# Antibody Fv designs against a Methylococcales toxin

The target is a toxin from Methylococcales, possibly one domain of it: MQIKKTVLADEDLVDIYLYGSQNFGQSQAERYFAEINQAFSFLAVNPWVANERPEFVPPARIHPHGKHLIVYTVEDDFLLIVRVLHQRMDIKQHI

The starting Fv, numbered sequentially along each chain: VH: EVQLVQSGAEVKKPGESLKISCKGSGYTFGINVLGWVRQMPGKGLEWMGIILIEPSIKRYSPSFQGQVTISADKSISTAYLQWSSLKASDTAMYYCARINPKYGSAEFWGQGTLVTVSS VL: DIQMTQSPSSLSASVGDRVTITCRASQSIKNYLNWYQQKPGKAPKLLIYAASNLQSGVPSRFSGSGSGTDFTLTISSLQPEDFATYYCQQARSRPWTFGQGTKVEVK

The predicted pose of the binder on its target:
């Protein structure tokens, strides 16, 4: 399944990398960044691993990784990464 | 050792498209973070946005979102800044810089590309 | 956005003078403050990163201090090559922002 990301998801990923670099160093930030991208690949093969959450508009699936939540939808022929939010964020306010 | 070489000066008319480049060399591994900085004639510096060269993801400064496109070609270590329709107000010097992501500091700068847009 | 305000906007000085430039952030940026020098027709050059760390190759007459909202760049004894415009830049919050610049001119 092809992976696509929203503009906001790309911005989330840039911010995660910069925050990690500033607080934990570049090596750890690069490692965590690679882990998140590997999680995207896992979801592209296993898109149904998380239940659809109808309380969101549009409905979305949420997969935790580390300190972040991967918010995604399953489209007809691709996986859409909607956001990558810190686990302490209110998801409803950022979707 | 680290070098950023920008494409040459451009003279354009309003409504024309333009793509300028910034080629990096002298570093070989890890995520490379580049940014674009605008300096209007006689004015200060403004960040336009940043890009991670691989995997080619970017974040614009809000006032530049939708005004320009930042992109990269990782195979030749090159970042791009492009306009679909230039305005006279786009007349400026444009710098690329390599950013140390730990400090958000621009450690290495390209020589600049002067873009002149006049009717 | 975090606004960065430099003082003064310009100053006149003589070789040998002690020069002090200040930079104030509209909210705390901890020590995420960088200083740049720019000469006419040239790209900016990084002088100081993380408020007080001297970039490699920068003369020791340059120093930075401060944290939170108030930061200072000091040139202990101005040299002829130091006549330039100086910019502060915060890297605490996106978008990163520059101060408006301080021009150091020959008196």
């Amino acid at each position: 399944m092809q992976i696509k990301k929203t503009v906001l998801a790309d911005e989330d990923l840039v911010d995660i990398y910069l925050y990690g670099s500033q607080n934990f160093g570049q090596s750890q930030a690069e490692r965590y960044f690679a882990e998140i991208n590997q999680a995207f690949s896992f979801l592209a093969v296993n898109p149904w691993v998380a239940n659809e959450r109808p309380e969101f508009v549009p409905p979305a699936r949420i997969h935790p990784h580390g300190k972040h939540l991967i918010v995604y939808t399953v489209e007809d022929d691709f996986l859409l990464i909607v956001r990558v939010l810190h686990q302490r964020m209110d998801i409803k306010q950022h979707i | 050792e680290v070098q950023l070489v920008q494409s040459g000066a451009e003279v354009k008319k309003p409504g024309e498209s333009l793509k300028i480049s910034c080629k990096g060399s002298g570093y070989t591994f890890g995520i490379n973070v580049l940014g674009w900085v605008r300096q209007m004639p006689g004015k200060g510096l403004e960040w336009m946005g940043i890009i991670l060269i691989e995997p080619s993801i970017k974040r614009y400064s809000p006032s530049f979102q939708g005004q320009v496109t930042i992109s990269a070609d990782k195979s030749i270590s090159t970042a791009y800044l492009q306009w679909s329709s230039l305005k006279a107000s786009d007349t400026a010097m444009y710098y690329c810089a390599r950013i140390n992501p730990k400090y958000g500091s621009a450690e290495f700068w390209g020589q600049g590309t002067l873009v002149t847009v006049s009717s | 956005d975090i606004q960065m305000t430099q003082s003064p906007s310009s100053l006149s000085a003589s070789v040998g003078d002690r020069v002090t430039i200040t930079c104030r952030a509209s909210q705390s940026i901890k020590n995420y403050l960088n200083w740049y020098q720019q000469k006419p027709g040239k790209a900016p050059k990084l002088l100081i990163y993380a408020a007080s760390n001297l970039q490699s190759g920068v003369p020791s007459r340059f120093s930075g201090s401060g944290s939170g909202t108030d930061f200072t760049l000091t040139i202990s004894s101005l040299q002829p090559e130091d006549f330039a415009t100086y910019y502060c830049q915060q890297a605490r919050s996106r978008p990163w922002t520059f101060g408006q610049g301080t021009k150091v001119e020959v008196k």

All structures, and whether a replacement strengthens, weakens or maintains binding, are computed rather than measured.

## VH L52P

Replacing VH L52 with proline has a strongly negative predicted effect. In the parent sequence, this CDR-H2 leucine rests against V14, Y17 and F33, a largely hydrophobic patch on the target's helices. The design yields no reliable model of the complex, so its contacts are unknown. Proline reaches less far and restricts the backbone, and either property could explain the loss. The parent sequence stays.

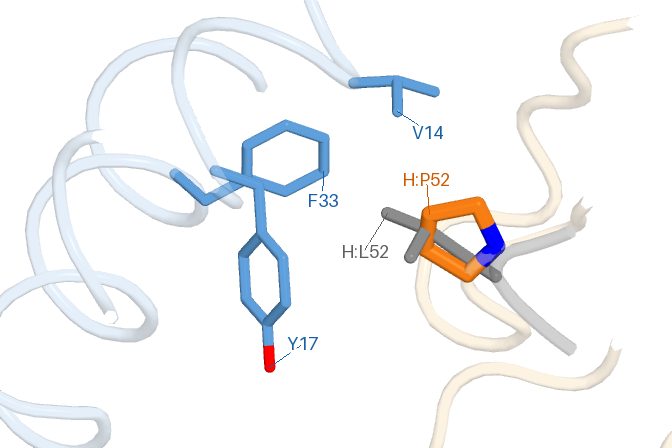
VH L52P, with the old side chain in gray, the new one in orange, and target V14, Y17 and F33 in blue. In every panel, a dashed line is a polar contact in that particular model; only those that persist from model to model count as bonds in the text.

## VH I31F and VL A91V

This design pairs VH I31F with VL A91V, and the predicted effect is strongly negative. VH I31, in CDR-H1, lies against target Y17, E30 and F33 and forms a backbone hydrogen bond to E30. VL A91, in CDR-L3, forms one to target Q22. Both replacements add bulk, which might push these partners apart, but with no dependable bound structure neither can be singled out. Both are dropped.

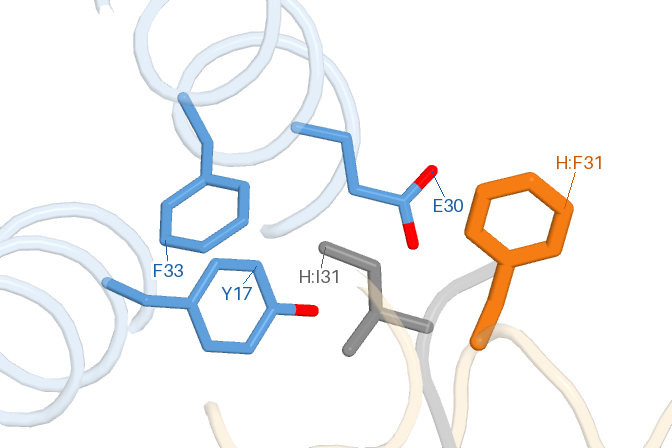
VH I31F, laid onto the parent's pose, beside target Y17, E30 and F33.

## VH P55A and VH Y103F

For VH P55A with VH Y103F, the predicted effect is positive. Alanine keeps the contact that the CDR-H2 proline makes with target F33. In CDR-H3, the tyrosine only grazes target Q22, and phenylalanine, lacking its hydroxyl, has no consistent contact. These contacts do not explain the gain. Removing proline may let CDR-H2 settle more comfortably, but either replacement could be responsible. Both enter the parent sequence.

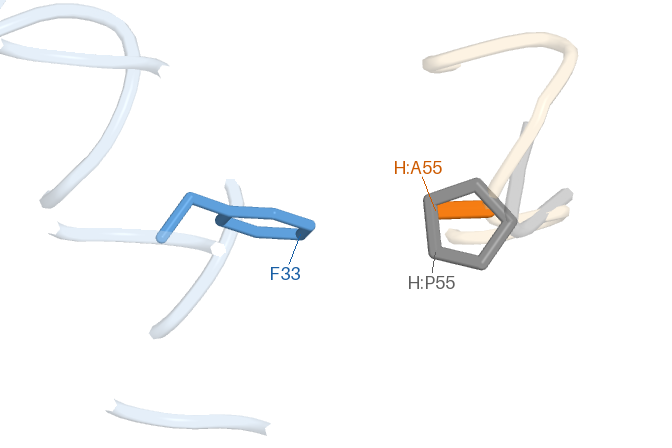
VH P55A next to target F33.

## VH I50F and VH K58R

Together, VH I50F and VH K58R have a large negative predicted effect. Both sit in CDR-H2, where I50 meets the hydrophobic surface around target V14 and K58 only brushes target D10, E11 and V14. The design cannot be placed on the target with confidence. A rigid aromatic ring may not fit where isoleucine does, although the arginine could also contribute. Neither is kept.

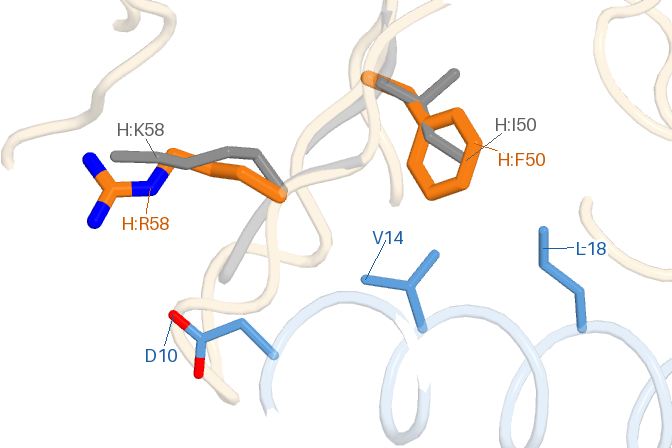
VH I50F and VH K58R, superimposed on the parent's pose, with target D10, V14 and L18.

## VH R59N and VH K102M

The predicted effect of VH R59N plus VH K102M is negative. R59, in CDR-H2, lies across target V14 and forms salt bridges with target E11 and D15. The shorter, neutral asparagine retains only V14. In CDR-H3, methionine settles against target S21, which the lysine hardly reaches. Elsewhere, VH I31 loses its contacts with target Y17 and F33 and its hydrogen bond to E30. Lost charge pairing is a plausible cause, though this design does not isolate it. The parent sequence is unchanged.

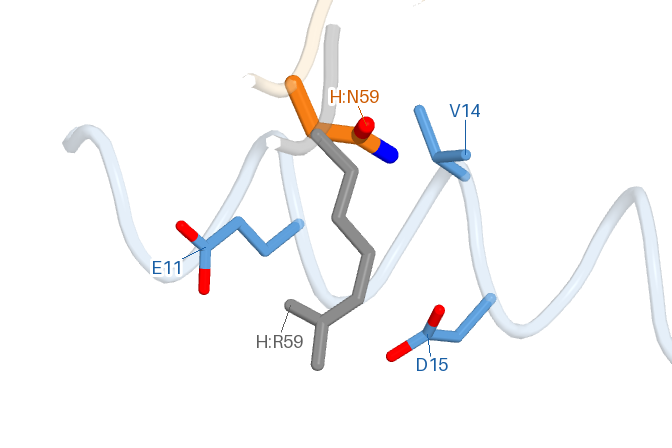
VH R59N facing target E11, V14 and D15.

## VH P101A

VH P101A gives a strongly negative predicted effect. This CDR-H3 proline nestles against target Y17, S21 and Q26, and with alanine no trustworthy complex emerges. Proline offers a compact nonpolar ring and stiffens the backbone, so alanine may sacrifice both contact surface and loop shape. Proline stays.

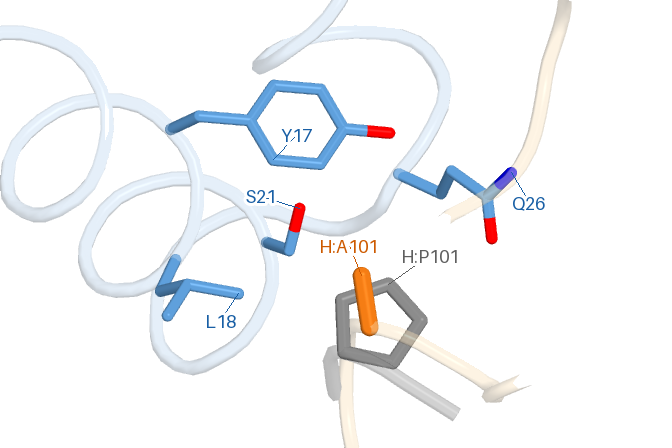
VH P101A among target Y17, L18, S21 and Q26.

## VH P101H

With VH P101H, the predicted effect is also strongly negative. The bound arrangement is too uncertain to show what replaces proline's contacts with target Y17, S21 and Q26. Since a smaller residue and a larger, more polar one both fare badly, the position probably depends on proline's particular geometry. The parent sequence stands.

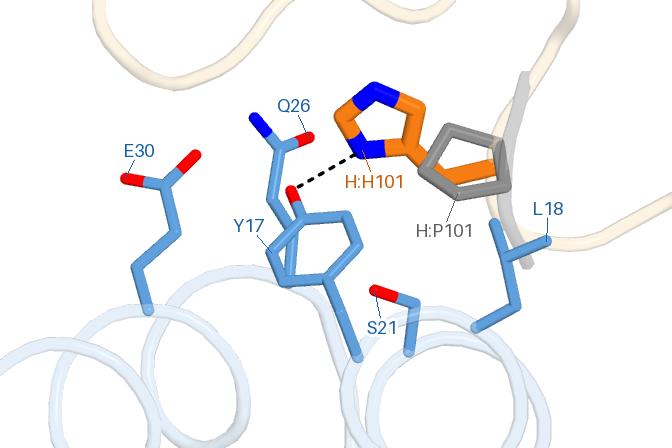
VH P101H with target Y17, L18, S21, Q26 and E30.

## VH R59Y

On its own, VH R59Y has a negative predicted effect. Tyrosine still touches target V14, but the salt bridges to E11 and D15 disappear. VH I50 and VH I57 also lose target V14, and VH I31 loses target F33, while VH K102 gains contact with target S21. Asparagine and tyrosine differ greatly in size yet retain the same contact, suggesting that this acidic patch favors a long, positively charged side chain. Arginine is retained.

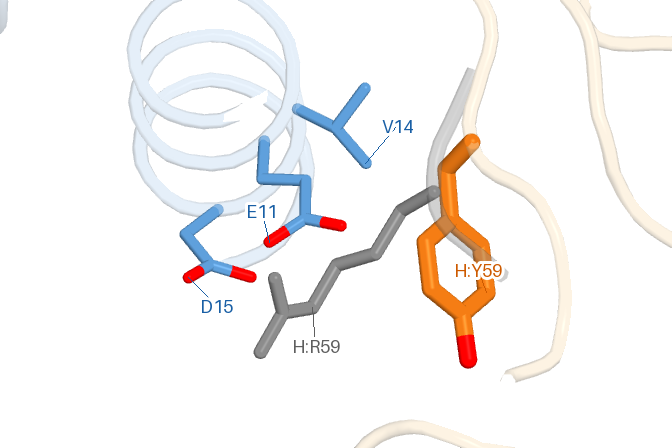
VH R59Y opposite target E11, V14 and D15.

## VH G30H and VL Y32H

Combining VH G30H with VL Y32H produces a large negative predicted effect. VH position 30, in CDR-H1, only skims target E30 with either residue. In CDR-L1, tyrosine's close contact with target Q22 becomes marginal with the smaller histidine. VH I31 also loses target Y17 and F33 and its hydrogen bond to E30. Glycine may allow a backbone shape that positions its neighbor, but the two replacements cannot be separated here. Neither carries forward.

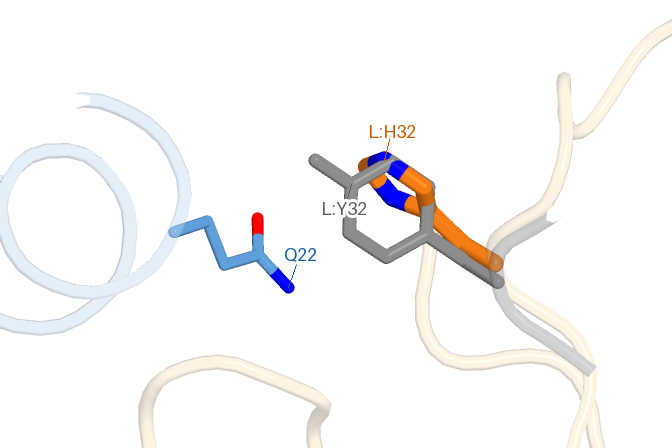
VL Y32H beside target Q22.

## VH I31V and VL R94K

The predicted effect is negative for VH I31V with VL R94K. Valine, one carbon smaller than isoleucine, keeps target Y17 and E30, including the hydrogen bond, but no longer reaches F33. In CDR-L3, lysine preserves arginine's salt bridge to target D15 but loses its contact with target L18. Each conservative replacement thus gives up a nonpolar contact, and either loss may matter. The parent sequence remains as it is.

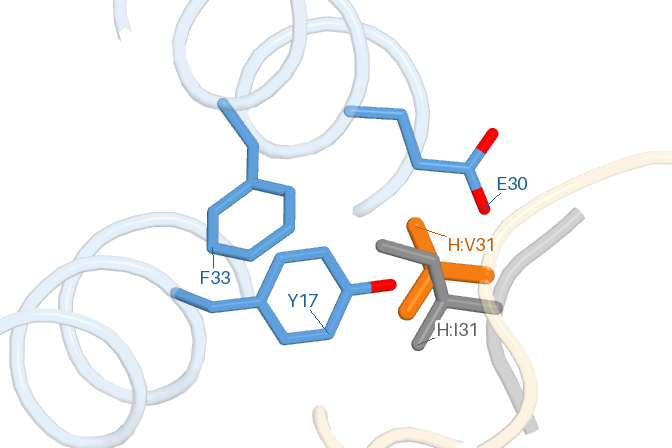
VH I31V near target Y17, E30 and F33.

## VH G30V and VH V33T

A design carrying VH G30V and VH V33T shows a strongly negative predicted effect. In the parent sequence, these CDR-H1 residues make only light contact, G30 with target E30 and V33 with target Y17. Such contacts explain little, and the design has no reliable bound model. Valine may strain a backbone suited to glycine, or threonine's hydroxyl may sit poorly in a nonpolar spot. Both are discarded.

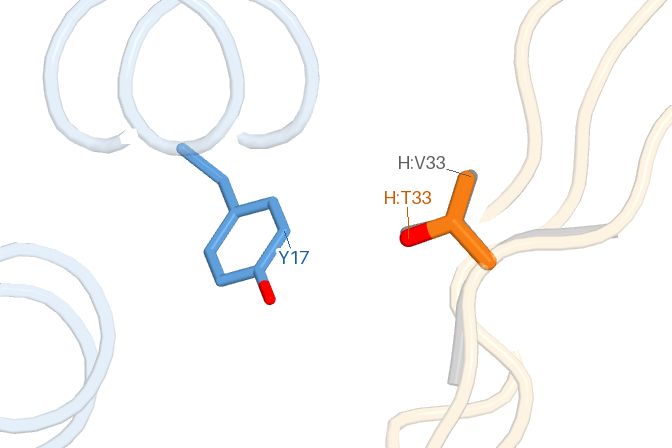
VH V33T alongside target Y17.

## VH I57A

Replacing VH I57 with alanine has a positive predicted effect. The CDR-H2 isoleucine touches target D10, L13, V14 and F33, whereas alanine keeps only D10. Meanwhile, VH K102 gains contact with target S21. Losing hydrophobic contact would usually be a cost, so the local contacts do not account for the result. Perhaps the smaller side chain relieves crowding and lets the Fv seat better overall. VH A57 joins the parent sequence.

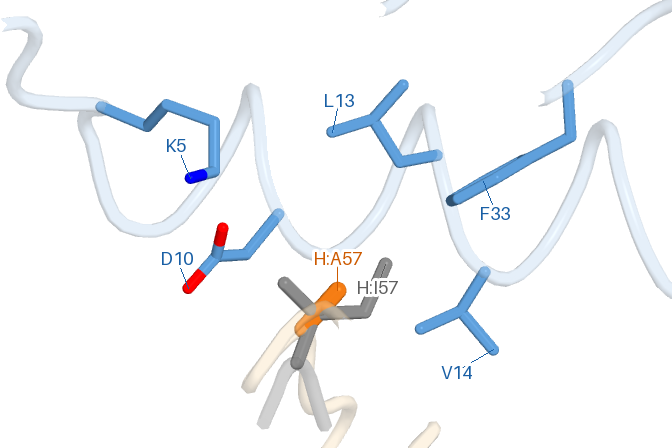
VH I57A with target K5, D10, L13, V14 and F33.

## VH P101V

For VH P101V, the predicted effect is strongly negative. Valine keeps proline's contacts with target Y17, S21 and Q26 and adds L18, while neighboring VH K102 loses target S21. Touching the same residues is apparently not enough. Taken with alanine and histidine, this suggests that proline holds CDR-H3 in a useful shape. The replacement is not adopted.

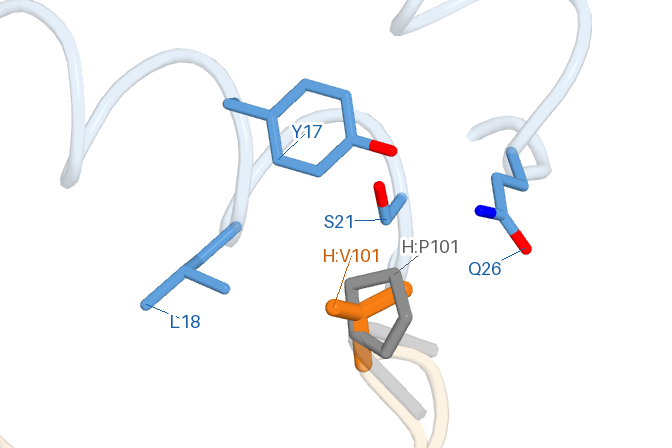
VH P101V amid target Y17, L18, S21 and Q26.

## VH I31S and VH G104I

VH I31S and VH G104I together have a negative predicted effect. In the parent sequence, VH I31 rests on target Y17 and F33 and has a backbone hydrogen bond to E30. Serine merely grazes target Y17, Q26 and E30. In CDR-H3, the new isoleucine meets target L18, whereas glycine only brushes target Q22.

Other contacts shift too. VH A55 gains a backbone hydrogen bond to target K5, and VH A57 reaches target L13. However, packing is lost between VH R59 and target D15, VH K102 and target S21, and VL Y32 and target Q22. This design alone cannot assign the cost to either replacement, and neither is kept.

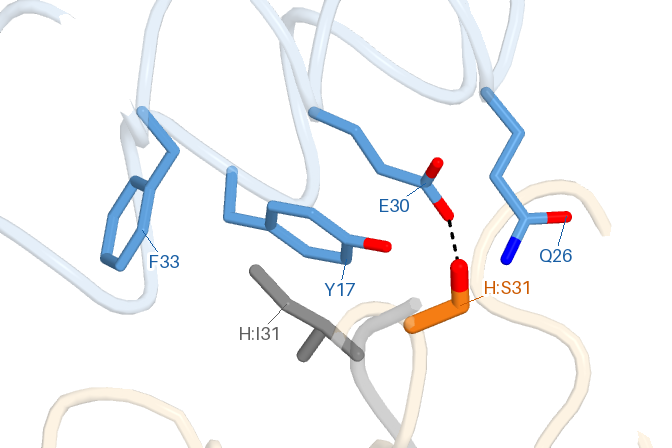
VH I31S with target Y17, Q26, E30 and F33.

## VH I31S

Made alone, VH I31S has a negative predicted effect. Isoleucine's packing on target Y17 and F33 and its hydrogen bond to E30 again give way to faint contacts with Y17, Q26 and E30. The gains at target K5 and L13 recur without compensating. Serine is therefore costly by itself, probably because it is too small and polar for this aromatic surface. The packing losses at VH R59, VH K102 and VL Y32 do not recur, which points to VH G104I as their source. The parent sequence keeps isoleucine.

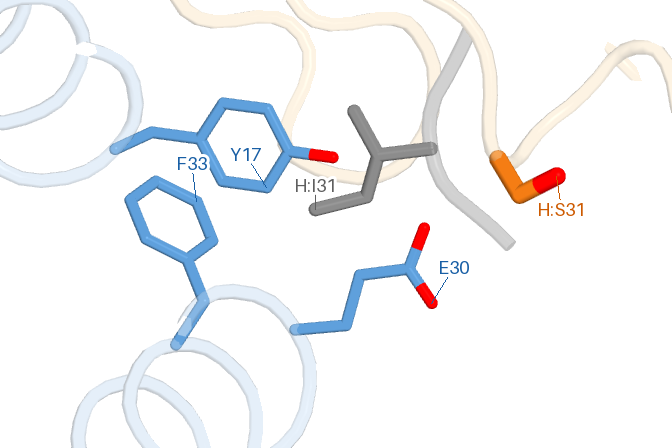
VH I31S beside target Y17, E30 and F33.

## The resulting design

The best design carries VH P55A, VH I57A and VH Y103F. Their combined predicted effect relative to the start is strongly positive, and the interface is modelled with confidence.

Its sequence: VH: EVQLVQSGAEVKKPGESLKISCKGSGYTFGINVLGWVRQMPGKGLEWMGIILIEASAKRYSPSFQGQVTISADKSISTAYLQWSSLKASDTAMYYCARINPKFGSAEFWGQGTLVTVSS VL: DIQMTQSPSSLSASVGDRVTITCRASQSIKNYLNWYQQKPGKAPKLLIYAASNLQSGVPSRFSGSGSGTDFTLTISSLQPEDFATYYCQQARSRPWTFGQGTKVEVK

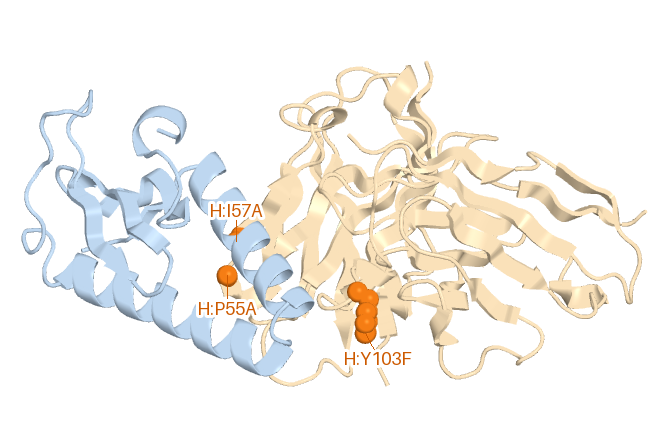
The whole final complex, with the target in pale blue, the Fv in pale orange, and the side chains of VH A55, A57 and F103 as orange spheres.

## What this target wants from a binder

The predictions favor aliphatic side chains against the target's helical face: isoleucine at VH 31 on Y17 and F33, and leucine at VH 52 on V14, Y17 and F33. They favor proline at VH 101, beside target Y17, S21 and Q26, over every alternative tried. The acidic E11 and D15 of the target appear best served by arginine at VH 59.

In the modelled complex, VL R94 pairs with target D15 and joins VL W96 on target L18, while VL Y32 and VL A91 hold target Q22. These are reasonable to preserve, although no VL replacement is tested alone.

Alanine is favored over isoleucine at VH 57, whereas VH A55 and F103 are supported only as a pair. The predictions argue against proline at VH 52, serine at VH 31 and loss of charge at VH 59. More tentatively, since the evidence comes from paired replacements, they discourage added bulk at VH 30, VH 31, VH 50 and VL 91.